The target is a DUF2505 domain-containing protein from Mycobacteriaceae.

Target sequence: MARSFDMVAEYLGSVAQVHQAFCSKDYWLDRLAEGRADVSTLDSFAEDGQGGTDITTTQTMRAAGLPGVVTQFHLGDLSLVREEHWGPLTDGRAVGTVRSRVPGAPATITGSGVLTPTAGGARLEFSALVEVRIPLVGGKLEAMLGQQLRYLIELEQKFTTDWIAARW

Starting nanobody, numbered sequentially along the chain: QVQLQESGGGLVQPGGSLRLSCAASGFTYSPDAMYWVRQAPEKGLEWVSTIFLGDGDKYYKDSVKGRFTVSRDNAKNTLYLQMNSLKPEDAAQYYCAAIILYQLIMMQYRGQGTQVTVSS

Nothing here has been measured; the structures and all effects on binding are a model's predictions.

The first mutant is Phe52His, in the nanobody's CDR2, where the phenyl ring lies against target Val137, Lys140, Leu141 and Met144. The substitution is predicted to be strongly deleterious. The mutant cannot be placed reliably on the target, perhaps because the smaller, polar imidazole is a poor cover for this largely hydrophobic patch.

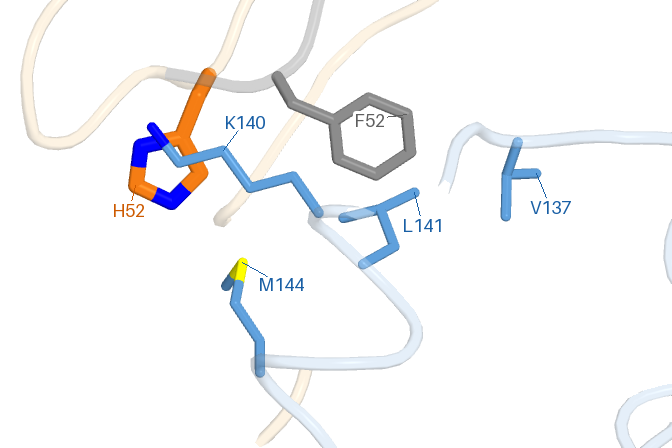
Phe52His, with the old side chain gray, the new one orange, and target Val137, Lys140, Leu141 and Met144 blue. Each close-up shows one of several predicted models, with close polar atoms joined by dashes; the text goes by what most predictions agree on, which may be fewer bonds.

Leu104Tyr alters a CDR3 leucine that sits among target Ile109, Gln148, Leu149 and Leu152, its backbone hydrogen-bonded to Gln148. The prediction is deleterious, and no dependable binding mode emerges. Tyrosine may be too long and rigid for a site that accommodates leucine.

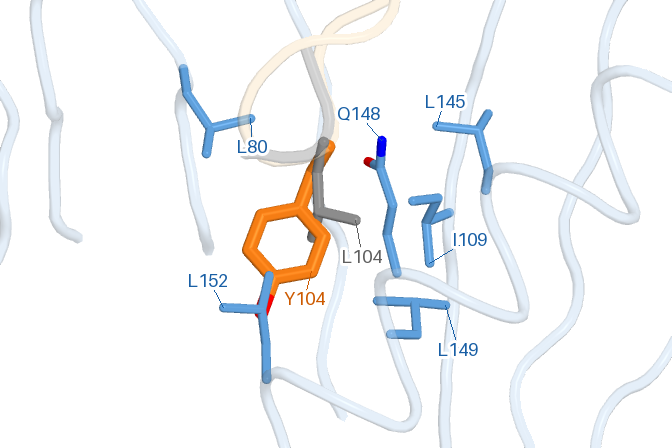
Leu104Tyr among target Leu80, Ile109, Leu145, Gln148, Leu149 and Leu152.

Ile99Leu swaps isomers at a CDR3 position touching target Leu141. It is predicted to be beneficial and becomes the best design so far. Leu99 keeps the same partner, while binder Leu104 gains target Leu80, binder Thr50 loses target Val137, and binder Met106 loses target Val132. These contacts do not explain the gain, though moving the branch away from the backbone may ease the fit.

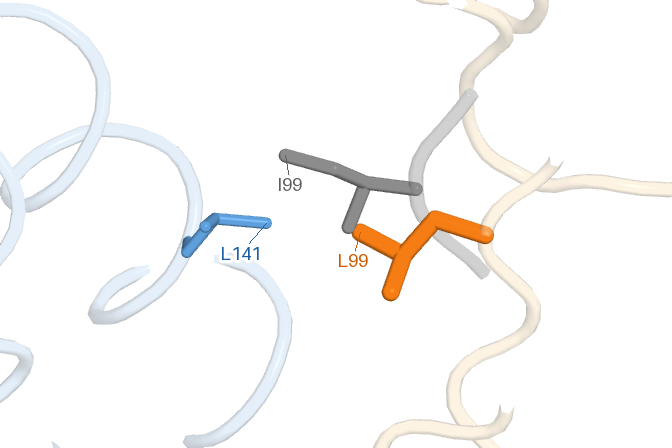
Ile99Leu beside target Leu141.

Tyr29Phe/Leu101Thr changes a CDR1 tyrosine that now has no consistent partner, together with a CDR3 leucine that rests on target Met144 and Leu145 and makes a backbone hydrogen bond to Gln148. The pair is predicted to be strongly deleterious, leaving no trustworthy complex. Shortening the leucine to a polar threonine seems the likelier cause, but neither substitution is tested alone.

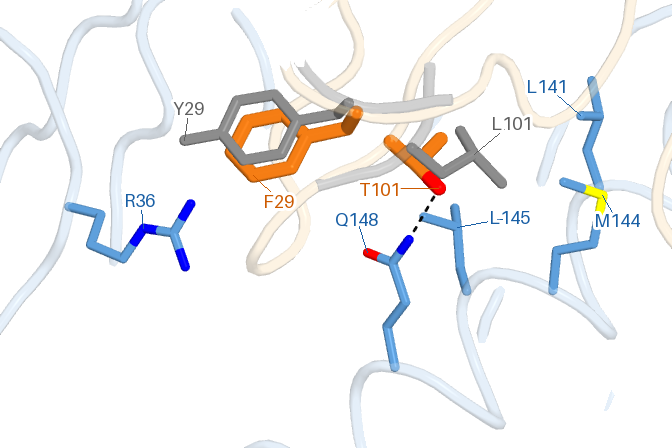
Tyr29Phe/Leu101Thr with target Arg36, Leu141, Met144, Leu145 and Gln148.

Leu99Phe puts a ring in place of the leucine against target Leu141. This comes out as deleterious in the prediction. Phe99 still reaches Leu141, and binder Leu101 and Gln108 gain packing against target Gln148 and Leu75, respectively. However, binder Leu101 and Leu104 both lose their backbone hydrogen bonds to Gln148, suggesting that the extra bulk nudges CDR3 out of position.

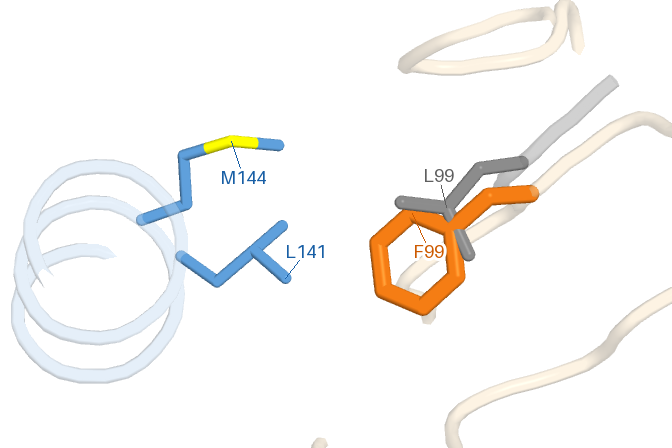
Leu99Phe beside target Leu141 and Met144.

Thr50Val replaces a hydroxyl with a methyl on a CDR2 residue that currently makes no stable contact. The mutant is predicted to be beneficial, so Val50 is carried forward with Leu99. The valine meets target Val137, and the binder's framework Trp47 trades target Leu136 for Ile134. A fully nonpolar side chain of nearly the same shape probably suits this aliphatic surface better.

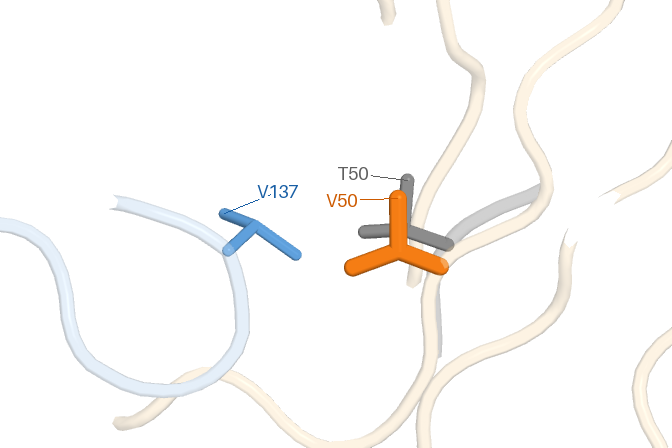
Thr50Val next to target Val137.

In Asp57Tyr, the residue replaced is a CDR2 aspartate salt-bridged to target Lys140. A deleterious effect is predicted. The tyrosine finds no lasting partner, so the binder appears to give up a charge pair for nothing in return.

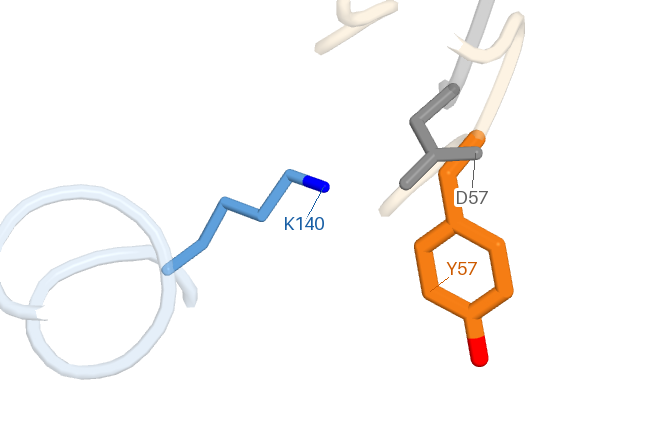
Asp57Tyr near target Lys140.

Leu99Ile restores the starting residue at the contact with target Leu141, now alongside Val50. The reversal is predicted to be deleterious. Isoleucine still touches Leu141, and binder Gln1 picks up target Leu66. Again the contacts offer no explanation, but leucine is preferred in both backgrounds, which points to side-chain shape.

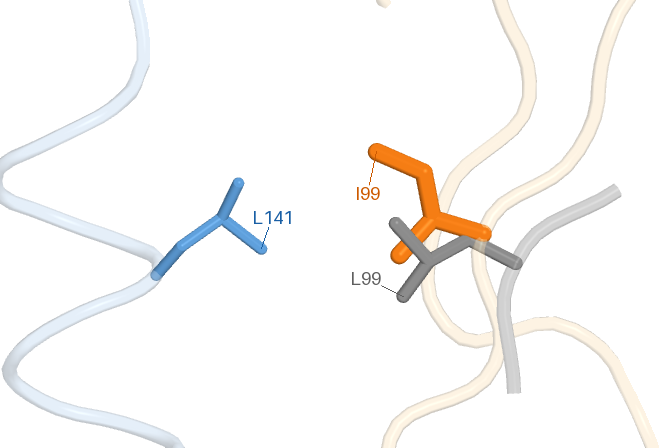
Leu99Ile beside target Leu141.

Leu99Val/Leu104Lys changes both the leucine on target Leu141 and the one among target Ile109, Gln148, Leu149 and Leu152. Together they are predicted to be strongly deleterious, and the binder's placement becomes uncertain. Burying a lysine among hydrophobic residues is a plausible cause, although the shorter valine may contribute.

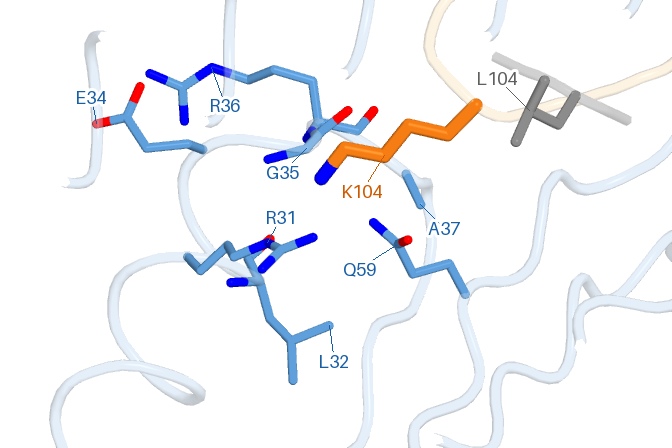
Leu104Lys, with the mutant laid onto the earlier design's pose and target Arg31, Leu32, Glu34, Arg36 and Gln59 among the residues drawn.

Tyr59Arg replaces a CDR2 ring lying across target Leu136, Val137 and Lys140. The predicted effect is neutral, and the best design so far keeps its tyrosine. Arginine holds on to Leu136 but brings a positive charge near Lys140, while binder Phe52 loses target Leu141. Why this costs so little is not apparent from the contacts.

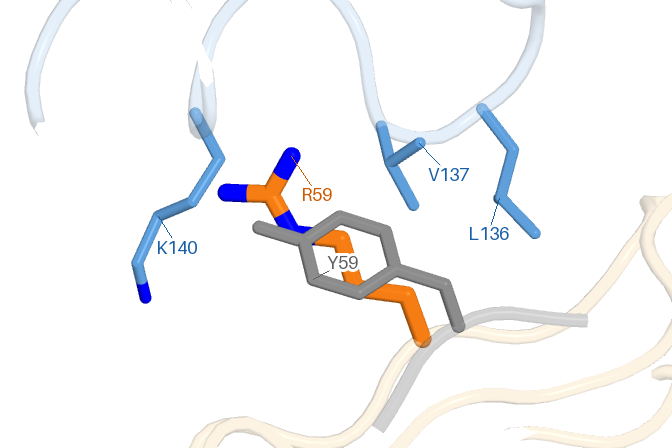
Tyr59Arg with target Leu136, Val137 and Lys140.

Phe52Glu puts a carboxylate where the ring covers target Val137, Lys140, Leu141 and Met144. It is predicted to be strongly deleterious. The binder shifts, and Glu52 hydrogen-bonds to the backbone of Lys140. Binder Trp47 moves from target Ile134 and Val137 to Pro135, and binder Asp32 leaves target Met144. The new contacts apparently cannot replace the ring's hydrophobic packing.

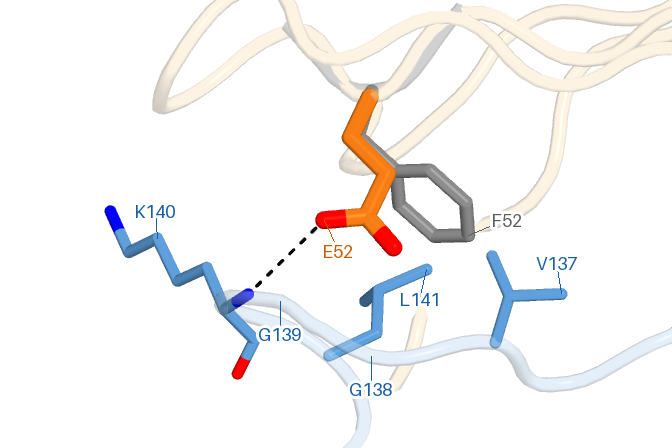
Phe52Glu, with the old binder laid onto the new pose beside target Val137 through Leu141.

Lys58Thr/Gln108Phe combines a CDR2 position that has no regular partner with a CDR3 glutamine that only grazes target His74 and Leu75. The mutant is predicted to be beneficial, and both substitutions are kept. In a shifted pose, Phe108 nestles against target Thr71, Phe73 and Ile134 and forms a main-chain hydrogen bond with Val70. Binder Tyr109 gains target Gly68 and Val69, while binder Arg110 releases Phe73. The new aromatic packing is the likely reason, though its effect is not separated from that of Thr58.

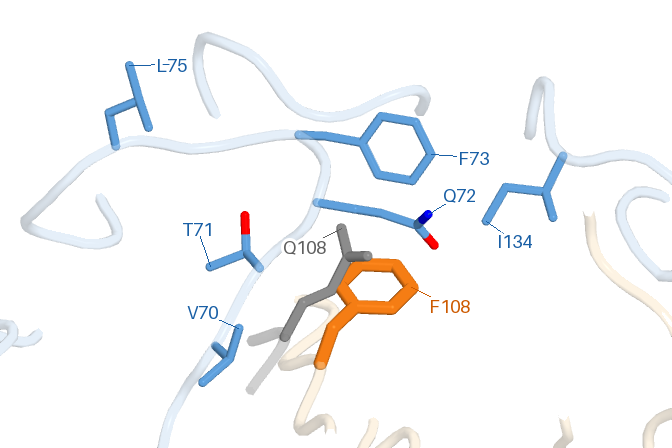
Gln108Phe among target Val70, Thr71, Gln72, Phe73, Leu75 and Ile134.

Phe52Trp enlarges the ring that sits on target Val137, Lys140, Leu141 and Met144. The model predicts a strongly deleterious effect. Tryptophan retains these partners and binder Leu104 gains target Leu145, but binder Tyr59 comes away from target Leu136, Val137 and Lys140. The indole may crowd its neighbor and disturb the seating of CDR2.

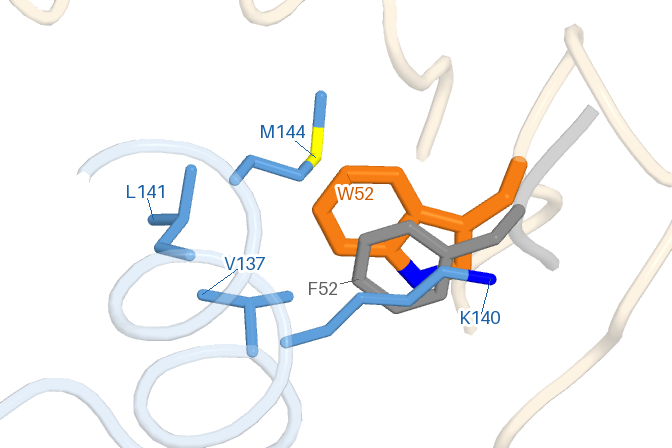
Phe52Trp against target Val137, Lys140, Leu141 and Met144.

Leu104Phe/Tyr109Phe changes the leucine among target Ile109, Gln148, Leu149 and Leu152, plus a tyrosine that touches target Gly68 and Val69 and pairs its backbone with Val70. This combination is predicted to be deleterious. Phe104 keeps its backbone hydrogen bond but trades packing against Gln148 for target Leu80, and binder Phe109 retains only Val69. Either the added bulk or the lost backbone pairing could be responsible.

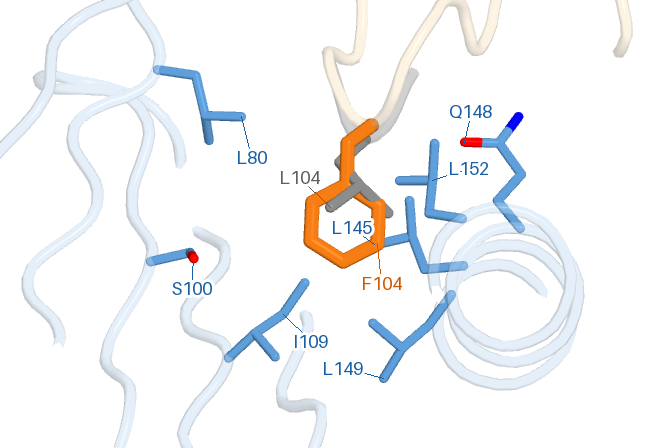
Leu104Phe among target Leu80, Ser100, Ile109, Leu145, Gln148, Leu149 and Leu152.

Phe52Asp sets a short acidic side chain in place of the ring on target Val137, Lys140, Leu141 and Met144. The prediction is strongly deleterious, with no convincing docked arrangement. Taken with histidine, glutamate and tryptophan, this suggests that the site needs both the hydrophobicity and the size of phenylalanine.

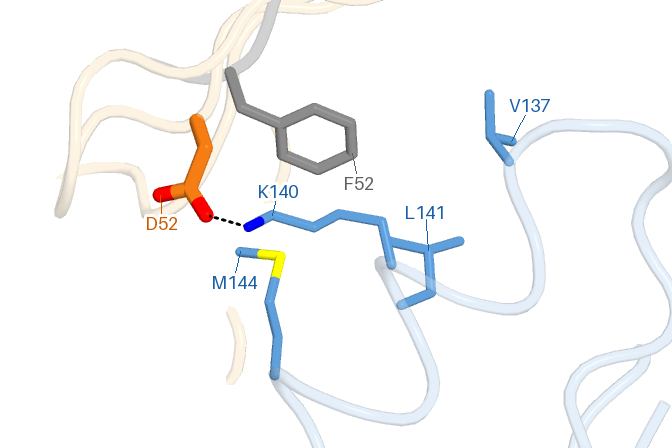
Phe52Asp with target Val137, Lys140, Leu141 and Met144.

Tyr59Phe/Phe108Tyr removes a hydroxyl from the ring on target Leu136, Val137 and Lys140 and adds one to the ring on target Thr71, Phe73 and Ile134. The exchange is predicted to be deleterious. Phe59 preserves its contacts, whereas Tyr108 keeps only Phe73 and loses the main-chain bond to target Val70. That casts suspicion on the added hydroxyl, without isolating it.

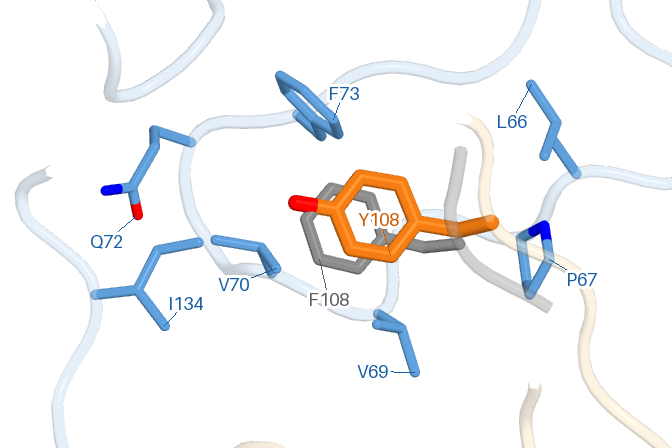
Phe108Tyr with target Leu66, Pro67, Val69, Val70, Gln72, Phe73 and Ile134.

Tyr35Asp/Asp55Tyr alters a CDR1 tyrosine that brushes target Gln72 and a CDR2 aspartate paired with target Lys140. A strongly deleterious outcome is predicted. Neither new residue engages the target consistently, and binder Tyr59 loses Lys140, although binder Tyr102 gains target Arg36. The broken salt bridge probably matters, and a charge at position 35 may also unsettle the nanobody's own packing.

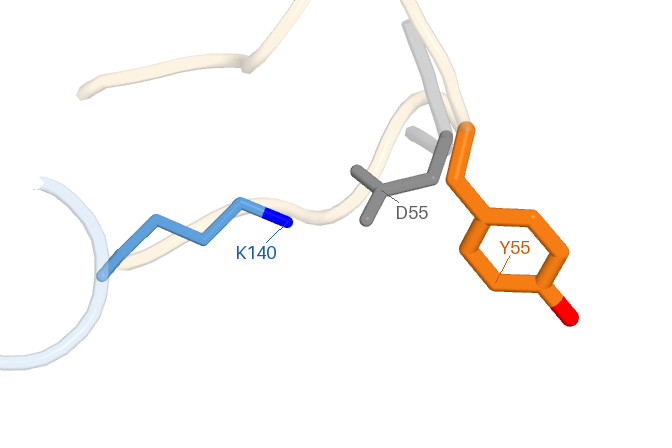
Asp55Tyr near target Lys140.

Val50Asp/Leu99Trp replaces the valine against target Val137 and the leucine against target Leu141. It is predicted to be strongly deleterious, and the model settles on no reliable complex. A charge facing Val137 and an oversized ring at position 99 are both plausible causes.

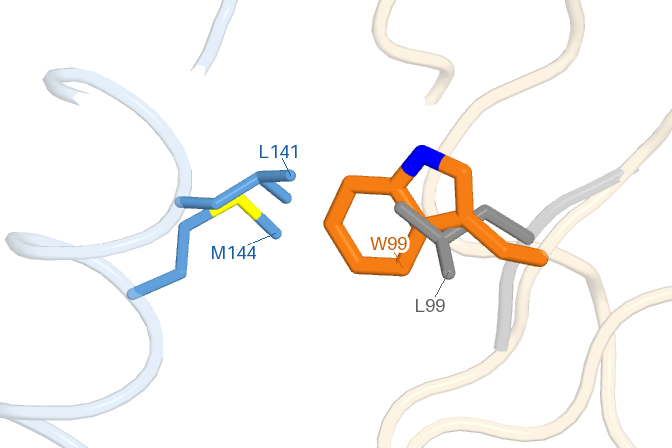
Leu99Trp, with the mutant laid onto the earlier design's pose beside target Leu141 and Met144.

The best design overall is Thr50Val/Lys58Thr/Ile99Leu/Gln108Phe. Together these substitutions are predicted to be strongly beneficial relative to the start, with moderate confidence in the modelled interface.

Final sequence: QVQLQESGGGLVQPGGSLRLSCAASGFTYSPDAMYWVRQAPEKGLEWVSVIFLGDGDTYYKDSVKGRFTVSRDNAKNTLYLQMNSLKPEDAAQYYCAALILYQLIMMFYRGQGTQVTVSS

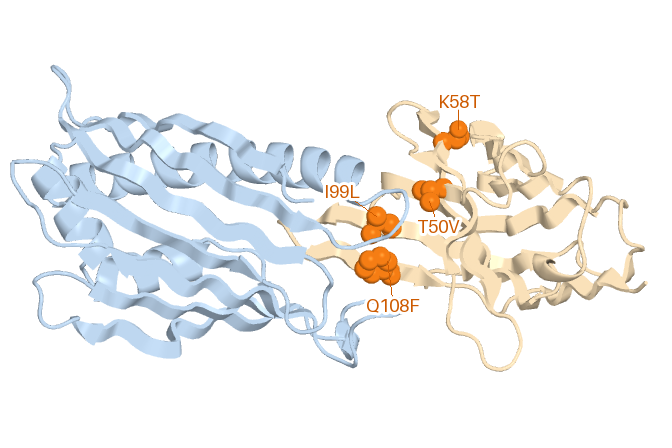
The whole final complex, with the target pale blue, the binder pale orange and the side chains that differ from the start as orange spheres.

The predictions favor a closely fitted hydrophobic binding surface with acidic residues beside target Lys140. In CDR2, that means Phe52 over target Val137, Lys140, Leu141 and Met144, the small nonpolar Val50 against Val137, and Asp55 and Asp57 pairing with the lysine. Binder position 59 is more forgiving, accepting arginine about as well as tyrosine.

In CDR3, they favor Leu99 against target Leu141, Leu101 on target Met144, and Leu104 among target Ile109, Leu149 and Leu152, with the backbone hydrogen bonds to target Gln148 intact. Binder Tyr102, Ile105, Met106 and Met107 extend the packing, though none is varied here. Phe108, introduced together with Thr58, supplies a nonpolar ring against target Thr71, Phe73 and Ile134, and both it and binder Tyr109 pair their backbones with target Val70.

The changes to avoid, on these predictions, are polar or charged side chains at the hydrophobic contacts, loss of the aspartates facing target Lys140, and larger rings at binder positions 52, 99 and 104. Shape seems to count as much as hydrophobicity, since a bigger side chain can keep its own contacts while its neighbors lose theirs.